The starting design is an antibody Fv that sits against a PepSY domain-containing protein from Weeksellaceae, with both its heavy chain (HC) and light chain (LC) touching the target. Every structure and binding effect described here is computed, not measured.

Target sequence: MITKEQALENVKKYLEERKRNYIRIAKVDEIKLKENTKVPYPFSKYYEKEKNMYNVYYDVERGYDEIPYFVYIDAETGEVLFTMTEHGYAEDWED

Starting design: VH: EVQLVESGGGLVKPGGSLKLSCAASGFTSKRFLLSWVRQTPEKRLEWVATIISNKKKQYYPDSVKGRFTISRDNAKNSLYLQMSSLRSEDTAMYYCARKDFPPRTEFYLPYWGQGTSVTVSS VL: EIVLTQSPALMAASPGEKVTITCSVSLSSEFALFFWYQQKSETSPKPWIYGGYNLASGVPVRFSGSGSGTSYSLTISSMEAEDAATYYCQQRYATIQTFGGGTKLEIK

This is the structural model for those sequences.
Amino acid sequence: MITKEQALENVKKYLEERKRNYIRIAKVDEIKLKENTKVPYPFSKYYEKEKNMYNVYYDVERGYDEIPYFVYIDAETGEVLFTMTEHGYAEDWED
Amino acid sequence: EVQLVESGGGLVKPGGSLKLSCAASGFTSKRFLLSWVRQTPEKRLEWVATIISNKKKQYYPDSVKGRFTISRDNAKNSLYLQMSSLRSEDTAMYYCARKDFPPRTEFYLPYWGQGTSVTVSS
Amino acid sequence: EIVLTQSPALMAASPGEKVTITCSVSLSSEFALFFWYQQKSETSPKPWIYGGYNLASGVPVRFSGSGSGTSYSLTISSMEAEDAATYYCQQRYATIQTFGGGTKLEIK
């Protein structure tokens, strides 16, 4: 498995490539491992496949509120799988 | 403008078969979810089937699995629901619903058709 | 199996009254999404609240949503005649959609 430090670095690069601004991002000690979890994002090439994933949050502004988005990254390969929000997946906005 | 129009409903005997159609127009997204959702005479809403635009697999609840088949024809921009081994509890208004990705001015709103009525009765 | 239980099944309110409708979810997930729909006679259901608290376009601000996990509420701060309708909660998990049994709200 990749380290939590490498997972955080990979997520930062992913956010930068997509020009996703954030107020805060998870510290290494806040990164959680989810084991043997089916990928829930319908448009992922890994949809329904079980993976070990790190959960890395970042906070964004939404009006006057600050809300978290959660990046899930393959703990074995370091590939970002999807980003969970309160109303769906951030990747839904990508064409 | 976007439109979903269902058709093919009617009266059918238990054990019978029926094929519903949903014609879509005005949609431009290449990524979407297409679903059938039904509303029973008791006004309960029940999910029936879903397909994902870029995948071949179909998804069903246990109540219809093995009896219903969702499919689509990309050239005609149409969605279908083939129903077999129909039961009285399948009596409902059947709605076609489409959710496009990315969502735009109507954030996360699926588009619903007007429905087509299916009655399963002796 | 996921079950959504709405309460009450039927209620009535006078103009100006506060209305609260509840929905409980038997099984929740961090990947589950929560929605409310409004349905009036002879029409298809309309998305009303998404993400548990975000109003769909055109929904009056007297509506609000709250809750998380297994317990959610829809509130109307001051009932109006046009709010008489049936309200459904929905959970979506991947391609799985589960609806509550509905709450019929009538104007007194």

Numbering is sequential along each chain. Binder residues carry HC or LC, and unprefixed residues belong to the target. The HC surrounds the loop bearing P42, F43 and Y47 and reaches the helix at D92 and W93. The LC covers strand residues including K34, Y72 and M84, and the loop around H87. Each round is compared with the reference, the best design so far, which is initially the starting design.

## Round 1

Q: What happens with HC K55V in CDR-H2 and LC Y50R in the framework?

A: The pair is predicted to impair binding greatly. HC K55 hydrogen-bonds to the backbone of P42 and S44 and lies against Y47. Valine, short and without a side-chain donor, only grazes that loop. LC R50 keeps the tyrosine's contact with H87, but HC P102 and HC P103 lose W93.

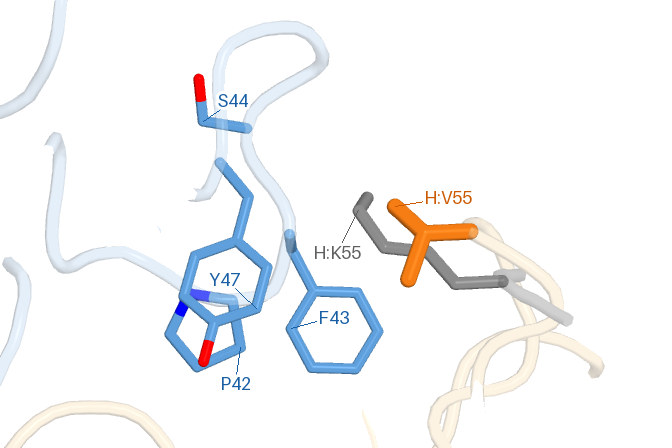
HC K55V beside target P42, F43, S44 and Y47, with the old side chain gray, the new one orange and target residues blue. Only one of the repeated predictions is pictured each time, with dashes for its possible hydrogen bonds; the text follows the consensus of the predictions, so the two can differ.

## Round 2

Q: How do HC K57Y, HC F107Y and LC Y50I fare together?

A: Predicted binding is strongly impaired. Neutral tyrosine cannot keep HC K57's salt bridge to E48, and LC I50 hardly reaches H87, where the original ring rests. HC position 107, in CDR-H3, has no lasting target contact either way.

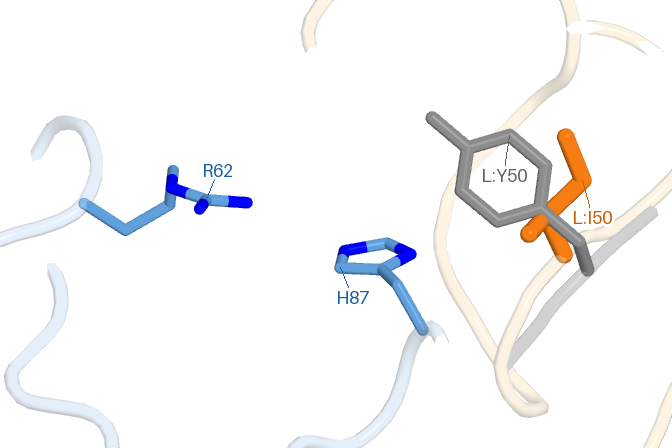
LC Y50I with target R62 and H87.

## Round 3

Q: What about HC F101M in CDR-H3 with LC Y53G in CDR-L2?

A: These mutations are predicted to impair binding severely. The HC F101 ring lies against F43 and D92, whereas the flexible methionine meets H87 and W93. Glycine removes the LC side chain that touches E86. The binder also moves, losing CDR-H2 contacts with P42 and Y47.

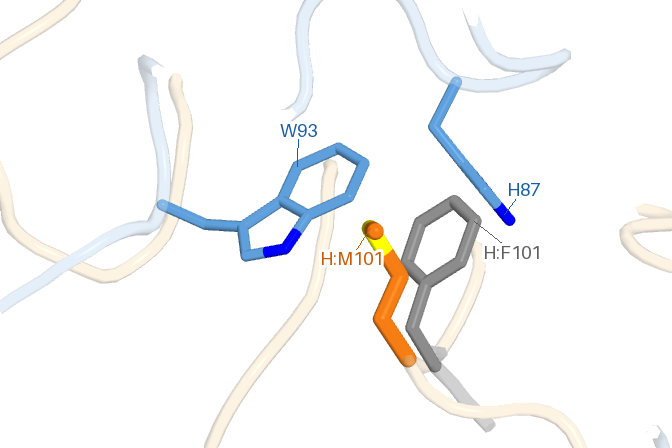
HC F101M with target H87 and W93, the old binder overlaid on the new pose.

## Round 4

Q: What do HC R31N in CDR-H1 and HC K57R in CDR-H2 do?

A: They impair predicted binding by a wide margin. HC R31 touches F43 and hydrogen-bonds to Y41 and the backbone of D92 and E94. The shorter asparagine keeps none of this. HC R57 stays positive yet loses the E48 salt bridge as the binder repositions, so charge alone does not guarantee that pairing.

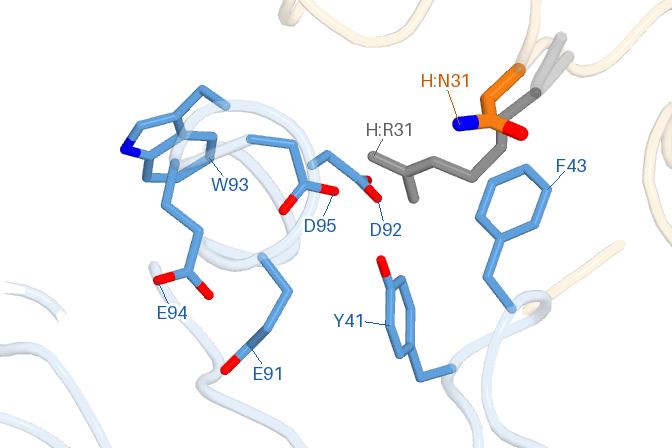
HC R31N near target Y41, F43 and the stretch from E91 to D95.

## Round 5

Q: What follows from HC Y59S in CDR-H2 plus HC R104Y in CDR-H3?

A: Binding is predicted to be impaired. HC Y59 rests against Y47 and E48 and hydrogen-bonds to the latter. Serine retains a hydroxyl but seems too short to reach either. HC position 104 makes no consistent target contact before or after.

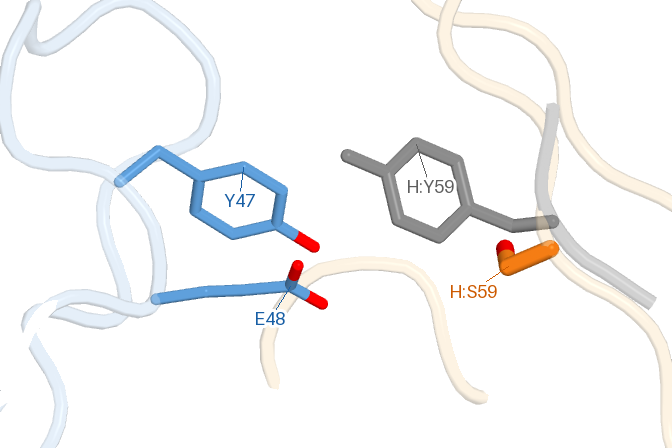
HC Y59S beside target Y47 and E48.

## Round 6

Q: How does the design respond to HC Y108H in CDR-H3 and LC E30I in CDR-L1?

A: The prediction is a large impairment of binding, and the variant cannot be placed reliably. In the reference, HC Y108 hydrogen-bonds to H87 and W93, while LC E30 forms a salt bridge with K34 and a hydrogen bond with Y72. Histidine is shorter than tyrosine, and isoleucine offers neither of the glutamate's polar interactions.

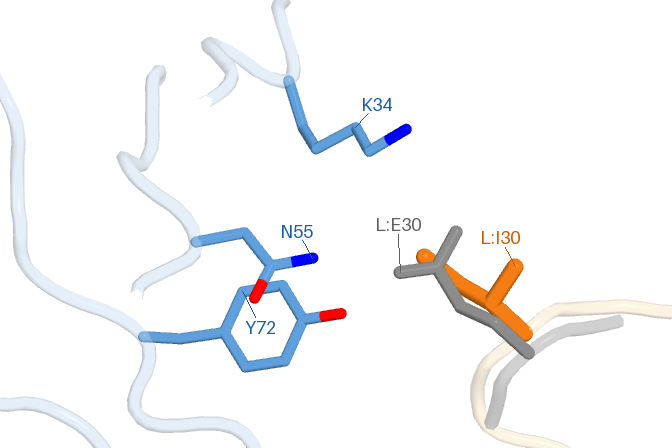
LC E30I with target K34, N55 and Y72.

## Round 7

Q: And LC E30L with LC G51H in CDR-L2?

A: This combination is predicted to impair binding heavily. With no trustworthy pose, any explanation is tentative. Leucine removes the charge facing K34, and histidine adds bulk where LC G51 sits at the edge of E86 and H87.

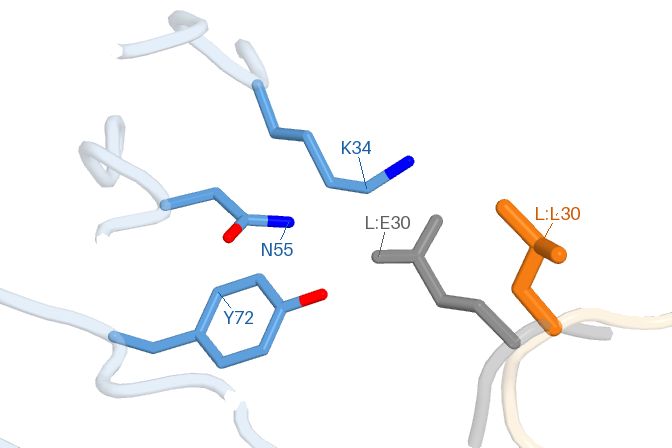
LC E30L near target K34, N55 and Y72, the variant overlaid on the earlier design's pose.

## Round 8

Q: What comes of HC R31S, HC Y59P and HC P102A?

A: Together they are predicted to impair binding. HC S31 finds W93 and its backbone but gives up Y41 and F43. HC P59 loses Y47 and E48, and HC A102 loses the proline's contacts with W93 and D95. The binder resettles and gains CDR-H2 hydrogen bonds to Y41 and E94, apparently too little to compensate.

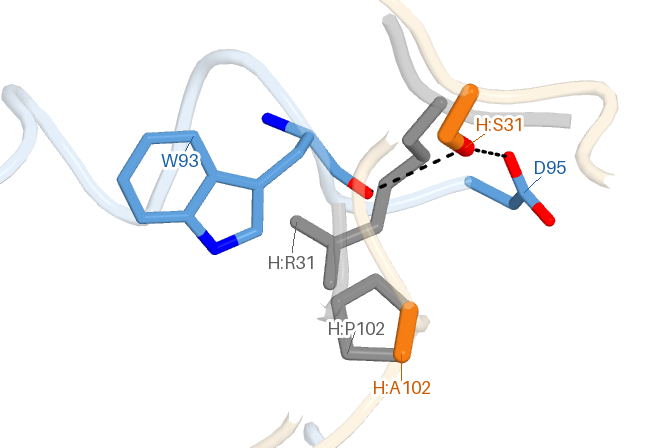
HC R31S and HC P102A with target W93 and D95, the old binder overlaid on the new pose.

## Round 9

Q: What is the effect of HC L33Y in CDR-H1 alongside HC K55P?

A: Predicted binding is impaired. The larger HC Y33 adds P42 to the leucine's contact with F43. Proline, however, cannot donate the lysine's hydrogen bonds to the P42 and S44 backbone. HC K57 and HC Y59 also lose their polar links to E48, suggesting a wider disturbance of CDR-H2.

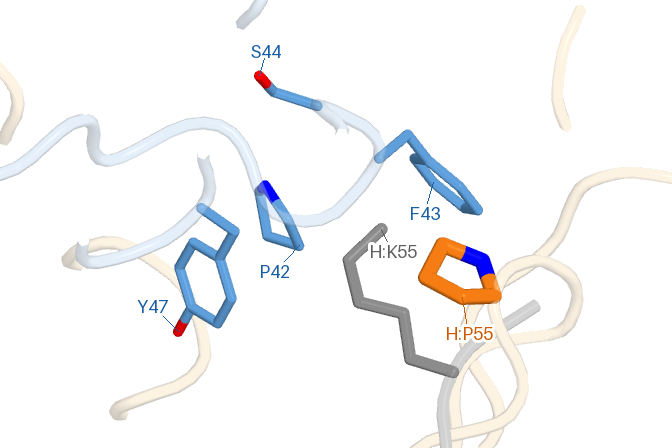
HC K55P beside target P42, F43, S44 and Y47.

## Round 10

Q: Where do HC L33I and LC E30V take the design?

A: They are predicted to impair binding sharply. Isoleucine branches closer to the backbone than leucine and no longer holds F43. LC V30 only brushes K34 and Y72, without the salt bridge or hydrogen bond. A greasy side chain seems ill suited to those polar partners.

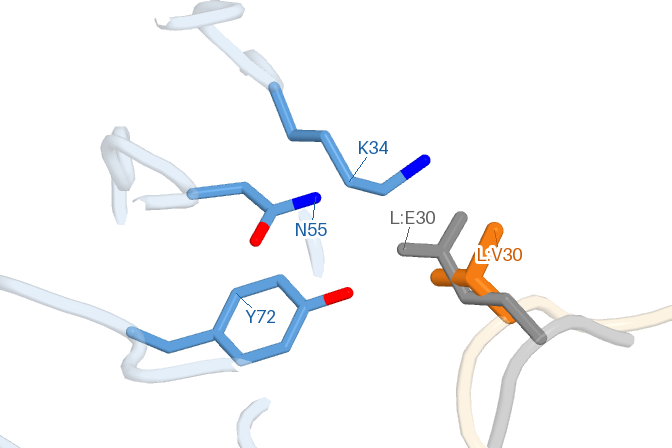
LC E30V with target K34, N55 and Y72.

## Round 11

Q: What if HC F101W is combined with LC F31W in CDR-L1?

A: A major impairment of binding is predicted, and no dependable pose emerges. In the reference, LC F31 nestles among K34, T37, P40, Y72 and F82, and HC F101 meets F43 and D92. Tryptophan may be too big for either site.

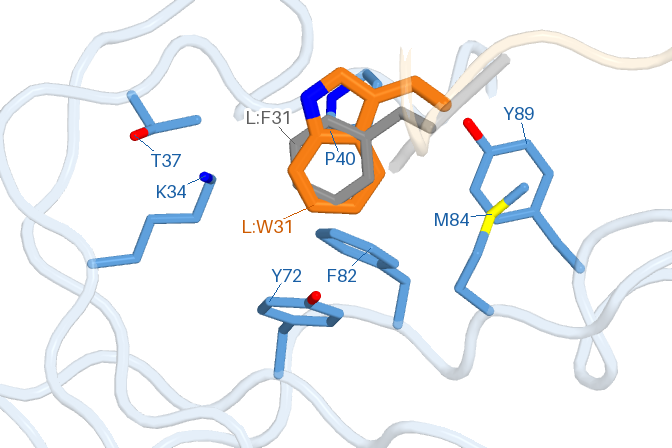
LC F31W among target K34, T37, P40, Y72, F82, M84 and Y89.

## Round 12

Q: How do HC R31V, HC F107V and LC A94W in CDR-L3 play out?

A: The trio greatly impairs predicted binding. LC W94 extends the alanine's Y47 contact to K38, V39, P40 and E48, but the binder shifts and HC P102 and HC P103 leave W93. HC V31 loses the arginine's hydrogen bonds, while HC position 107 remains uninvolved. More contact at one spot can accompany a poorer overall fit.

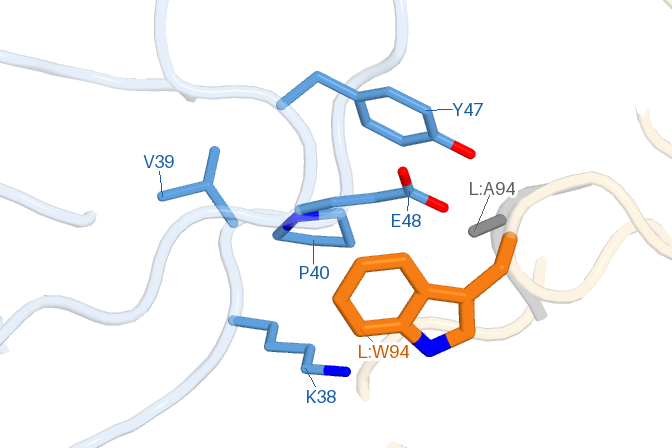
LC A94W with target K38, V39, P40, Y47 and E48.

## Round 13

Q: What happens with HC F32Y, HC F101K and LC L33F?

A: This set is predicted to improve binding, and it becomes the reference. In CDR-L1, LC F33 keeps the leucine's contacts with M84, H87 and G88 and adds E86 and Y89. HC position 32 only skims F43 with either ring, and HC K101 trades F43 and D92 for glancing contact with W93 and D95. HC L33 gains P42, and HC F107 gains H87. The broad LC ring plausibly covers its loop better, though its contribution is not isolated.

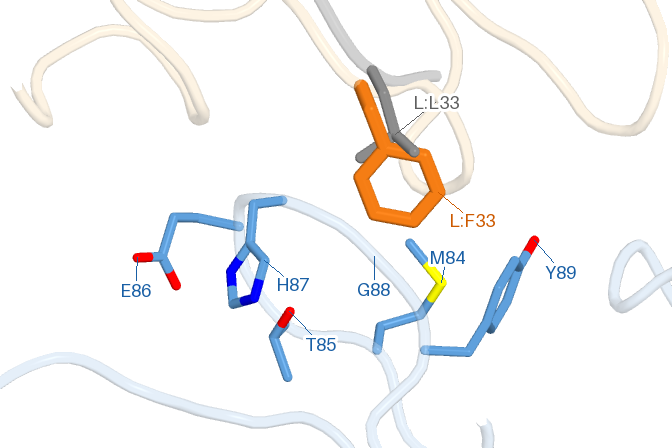
LC L33F against target M84 through Y89.

## Round 14

Q: On this reference, what do HC L33W, LC Y53L and LC T95Q do?

A: Binding is predicted to be badly impaired. Despite its size, HC W33 loses P42 and scarcely meets F43. In CDR-L3, LC Q95 keeps Y47 but drops the threonine's contact with P42. LC L53 sits more firmly against E86 than the tyrosine does. HC K55 also loses its bond to P42, so a looser hold there may explain the result.

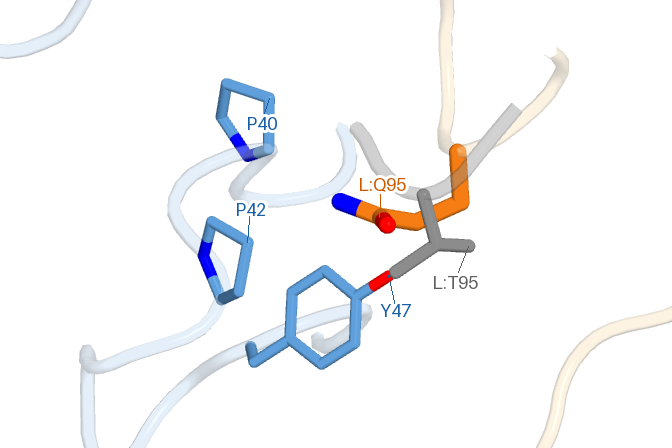
LC T95Q near target P40, P42 and Y47.

## Round 15

Q: How about HC Y59F, LC F31Y and LC G51Q?

A: They are predicted to impair binding substantially. Without a hydroxyl, HC F59 keeps Y47 but loses the hydrogen bond to E48, and HC K57's salt bridge goes too. With an added hydroxyl, LC Y31 loses K34 and M84, perhaps because this largely nonpolar site suits a plain ring. LC Q51 gains contact with E86.

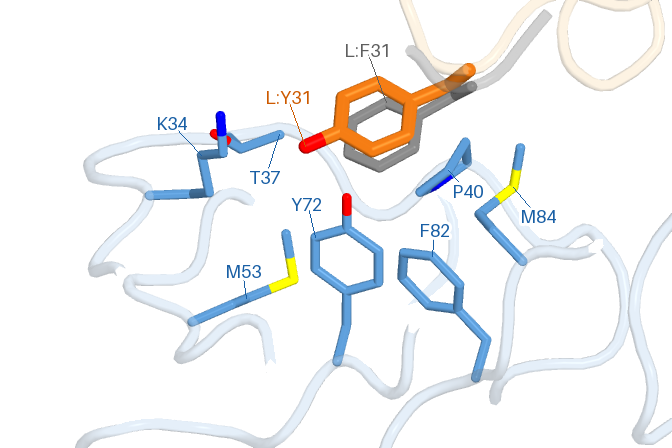
LC F31Y among target K34, T37, P40, M53, Y72, F82 and M84.

## Round 16

Q: What results from LC F33L together with LC G51H?

A: Predicted binding is impaired to a large degree. LC L33 holds just M84 and G88, giving up E86, H87 and Y89. LC H51 touches H87 and hydrogen-bonds to its backbone, but the binder is displaced and HC R31 loses Y41 and E91. Either the lost ring or the added bulk could be responsible.

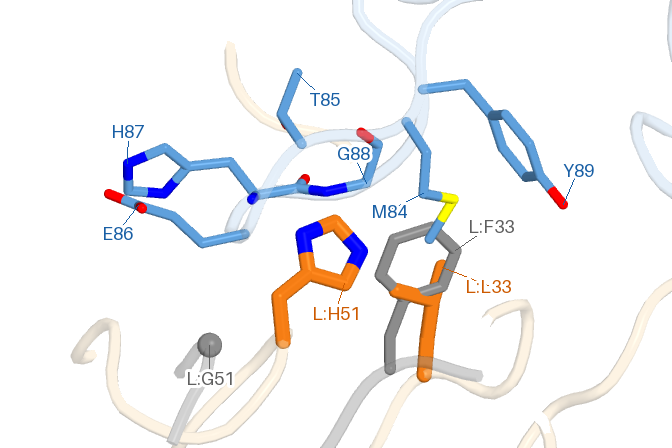
LC F33L and LC G51H with target M84 through Y89.

## Round 17

Q: How does LC G51Y fare with LC T95R?

A: The pair is predicted to impair binding drastically, leaving the pose uncertain. Both mutations put large side chains where small ones sit: LC G51 near E86 and H87, and LC T95 against P42 and Y47. Crowding is a reasonable guess.

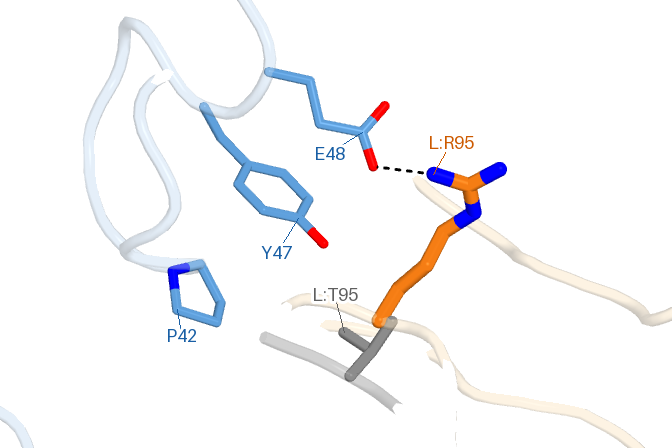
LC T95R near target P42, Y47 and E48.

## Round 18

Q: What do HC Y59E and HC F107H bring?

A: An improvement in binding is predicted, making this the reference. HC E59 stays against Y47 and hydrogen-bonds to it instead of E48, although it sits close to E48's like charge. Neighboring HC K57 may soften that repulsion. HC H107 gives up the phenylalanine's packing with H87 and W93 and only lightly meets R62 and H87. The contacts do not clearly explain the gain.

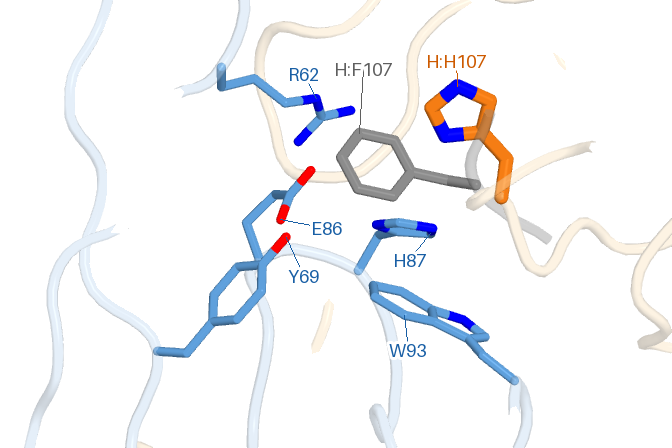
HC F107H with target R62, Y69, E86, H87 and W93.

## The overall best design

The round 18 design is the best, carrying HC F32Y, HC F101K and LC L33F from round 13 along with HC Y59E and HC F107H. Its modelled interface is confident, and it is predicted to bind far better than the start.

Final design: VH: EVQLVESGGGLVKPGGSLKLSCAASGFTSKRYLLSWVRQTPEKRLEWVATIISNKKKQEYPDSVKGRFTISRDNAKNSLYLQMSSLRSEDTAMYYCARKDKPPRTEHYLPYWGQGTSVTVSS VL: EIVLTQSPALMAASPGEKVTITCSVSLSSEFAFFFWYQQKSETSPKPWIYGGYNLASGVPVRFSGSGSGTSYSLTISSMEAEDAATYYCQQRYATIQTFGGGTKLEIK

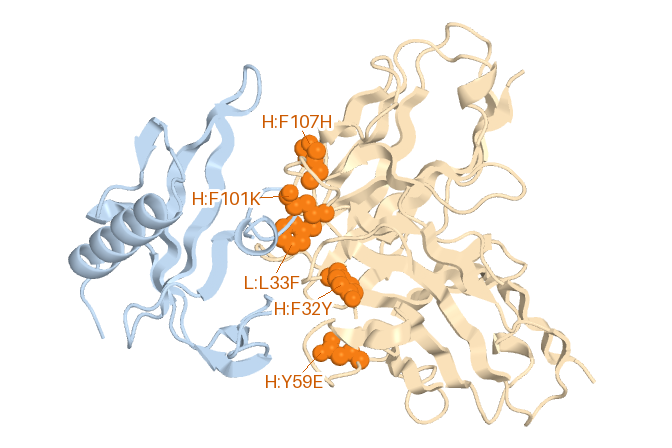
The final complex, with the target pale blue, the binder pale orange and side chains that differ from the start as orange spheres.

## What this target wants

Because mutations always come in groups, these preferences are inferences. Around target Y41 to E48, the predictions favor long, positive side chains: HC R31 for Y41 and F43, HC K55 for the P42 and S44 backbone, and HC K57 for E48. HC L33 and HC I52 supply nonpolar contact with P42 and F43, while the compact LC A94 and LC T95 meet Y47. HC position 59 appears to suit a side chain that both reaches Y47 and hydrogen-bonds nearby, as glutamate and tyrosine do.

Across the strands and the H87 loop, the predictions favor an acid at LC position 30 for K34 and Y72, phenylalanines at LC positions 31 and 33, and tyrosines at LC position 50 and HC position 108 beside H87.

They disfavor hydrophobic replacements for LC E30, shorter residues at HC positions 31 and 55, a larger ring at LC position 31, and bulk in place of LC G51 or LC T95. New contacts are a poor guide when the binder loses its hold elsewhere.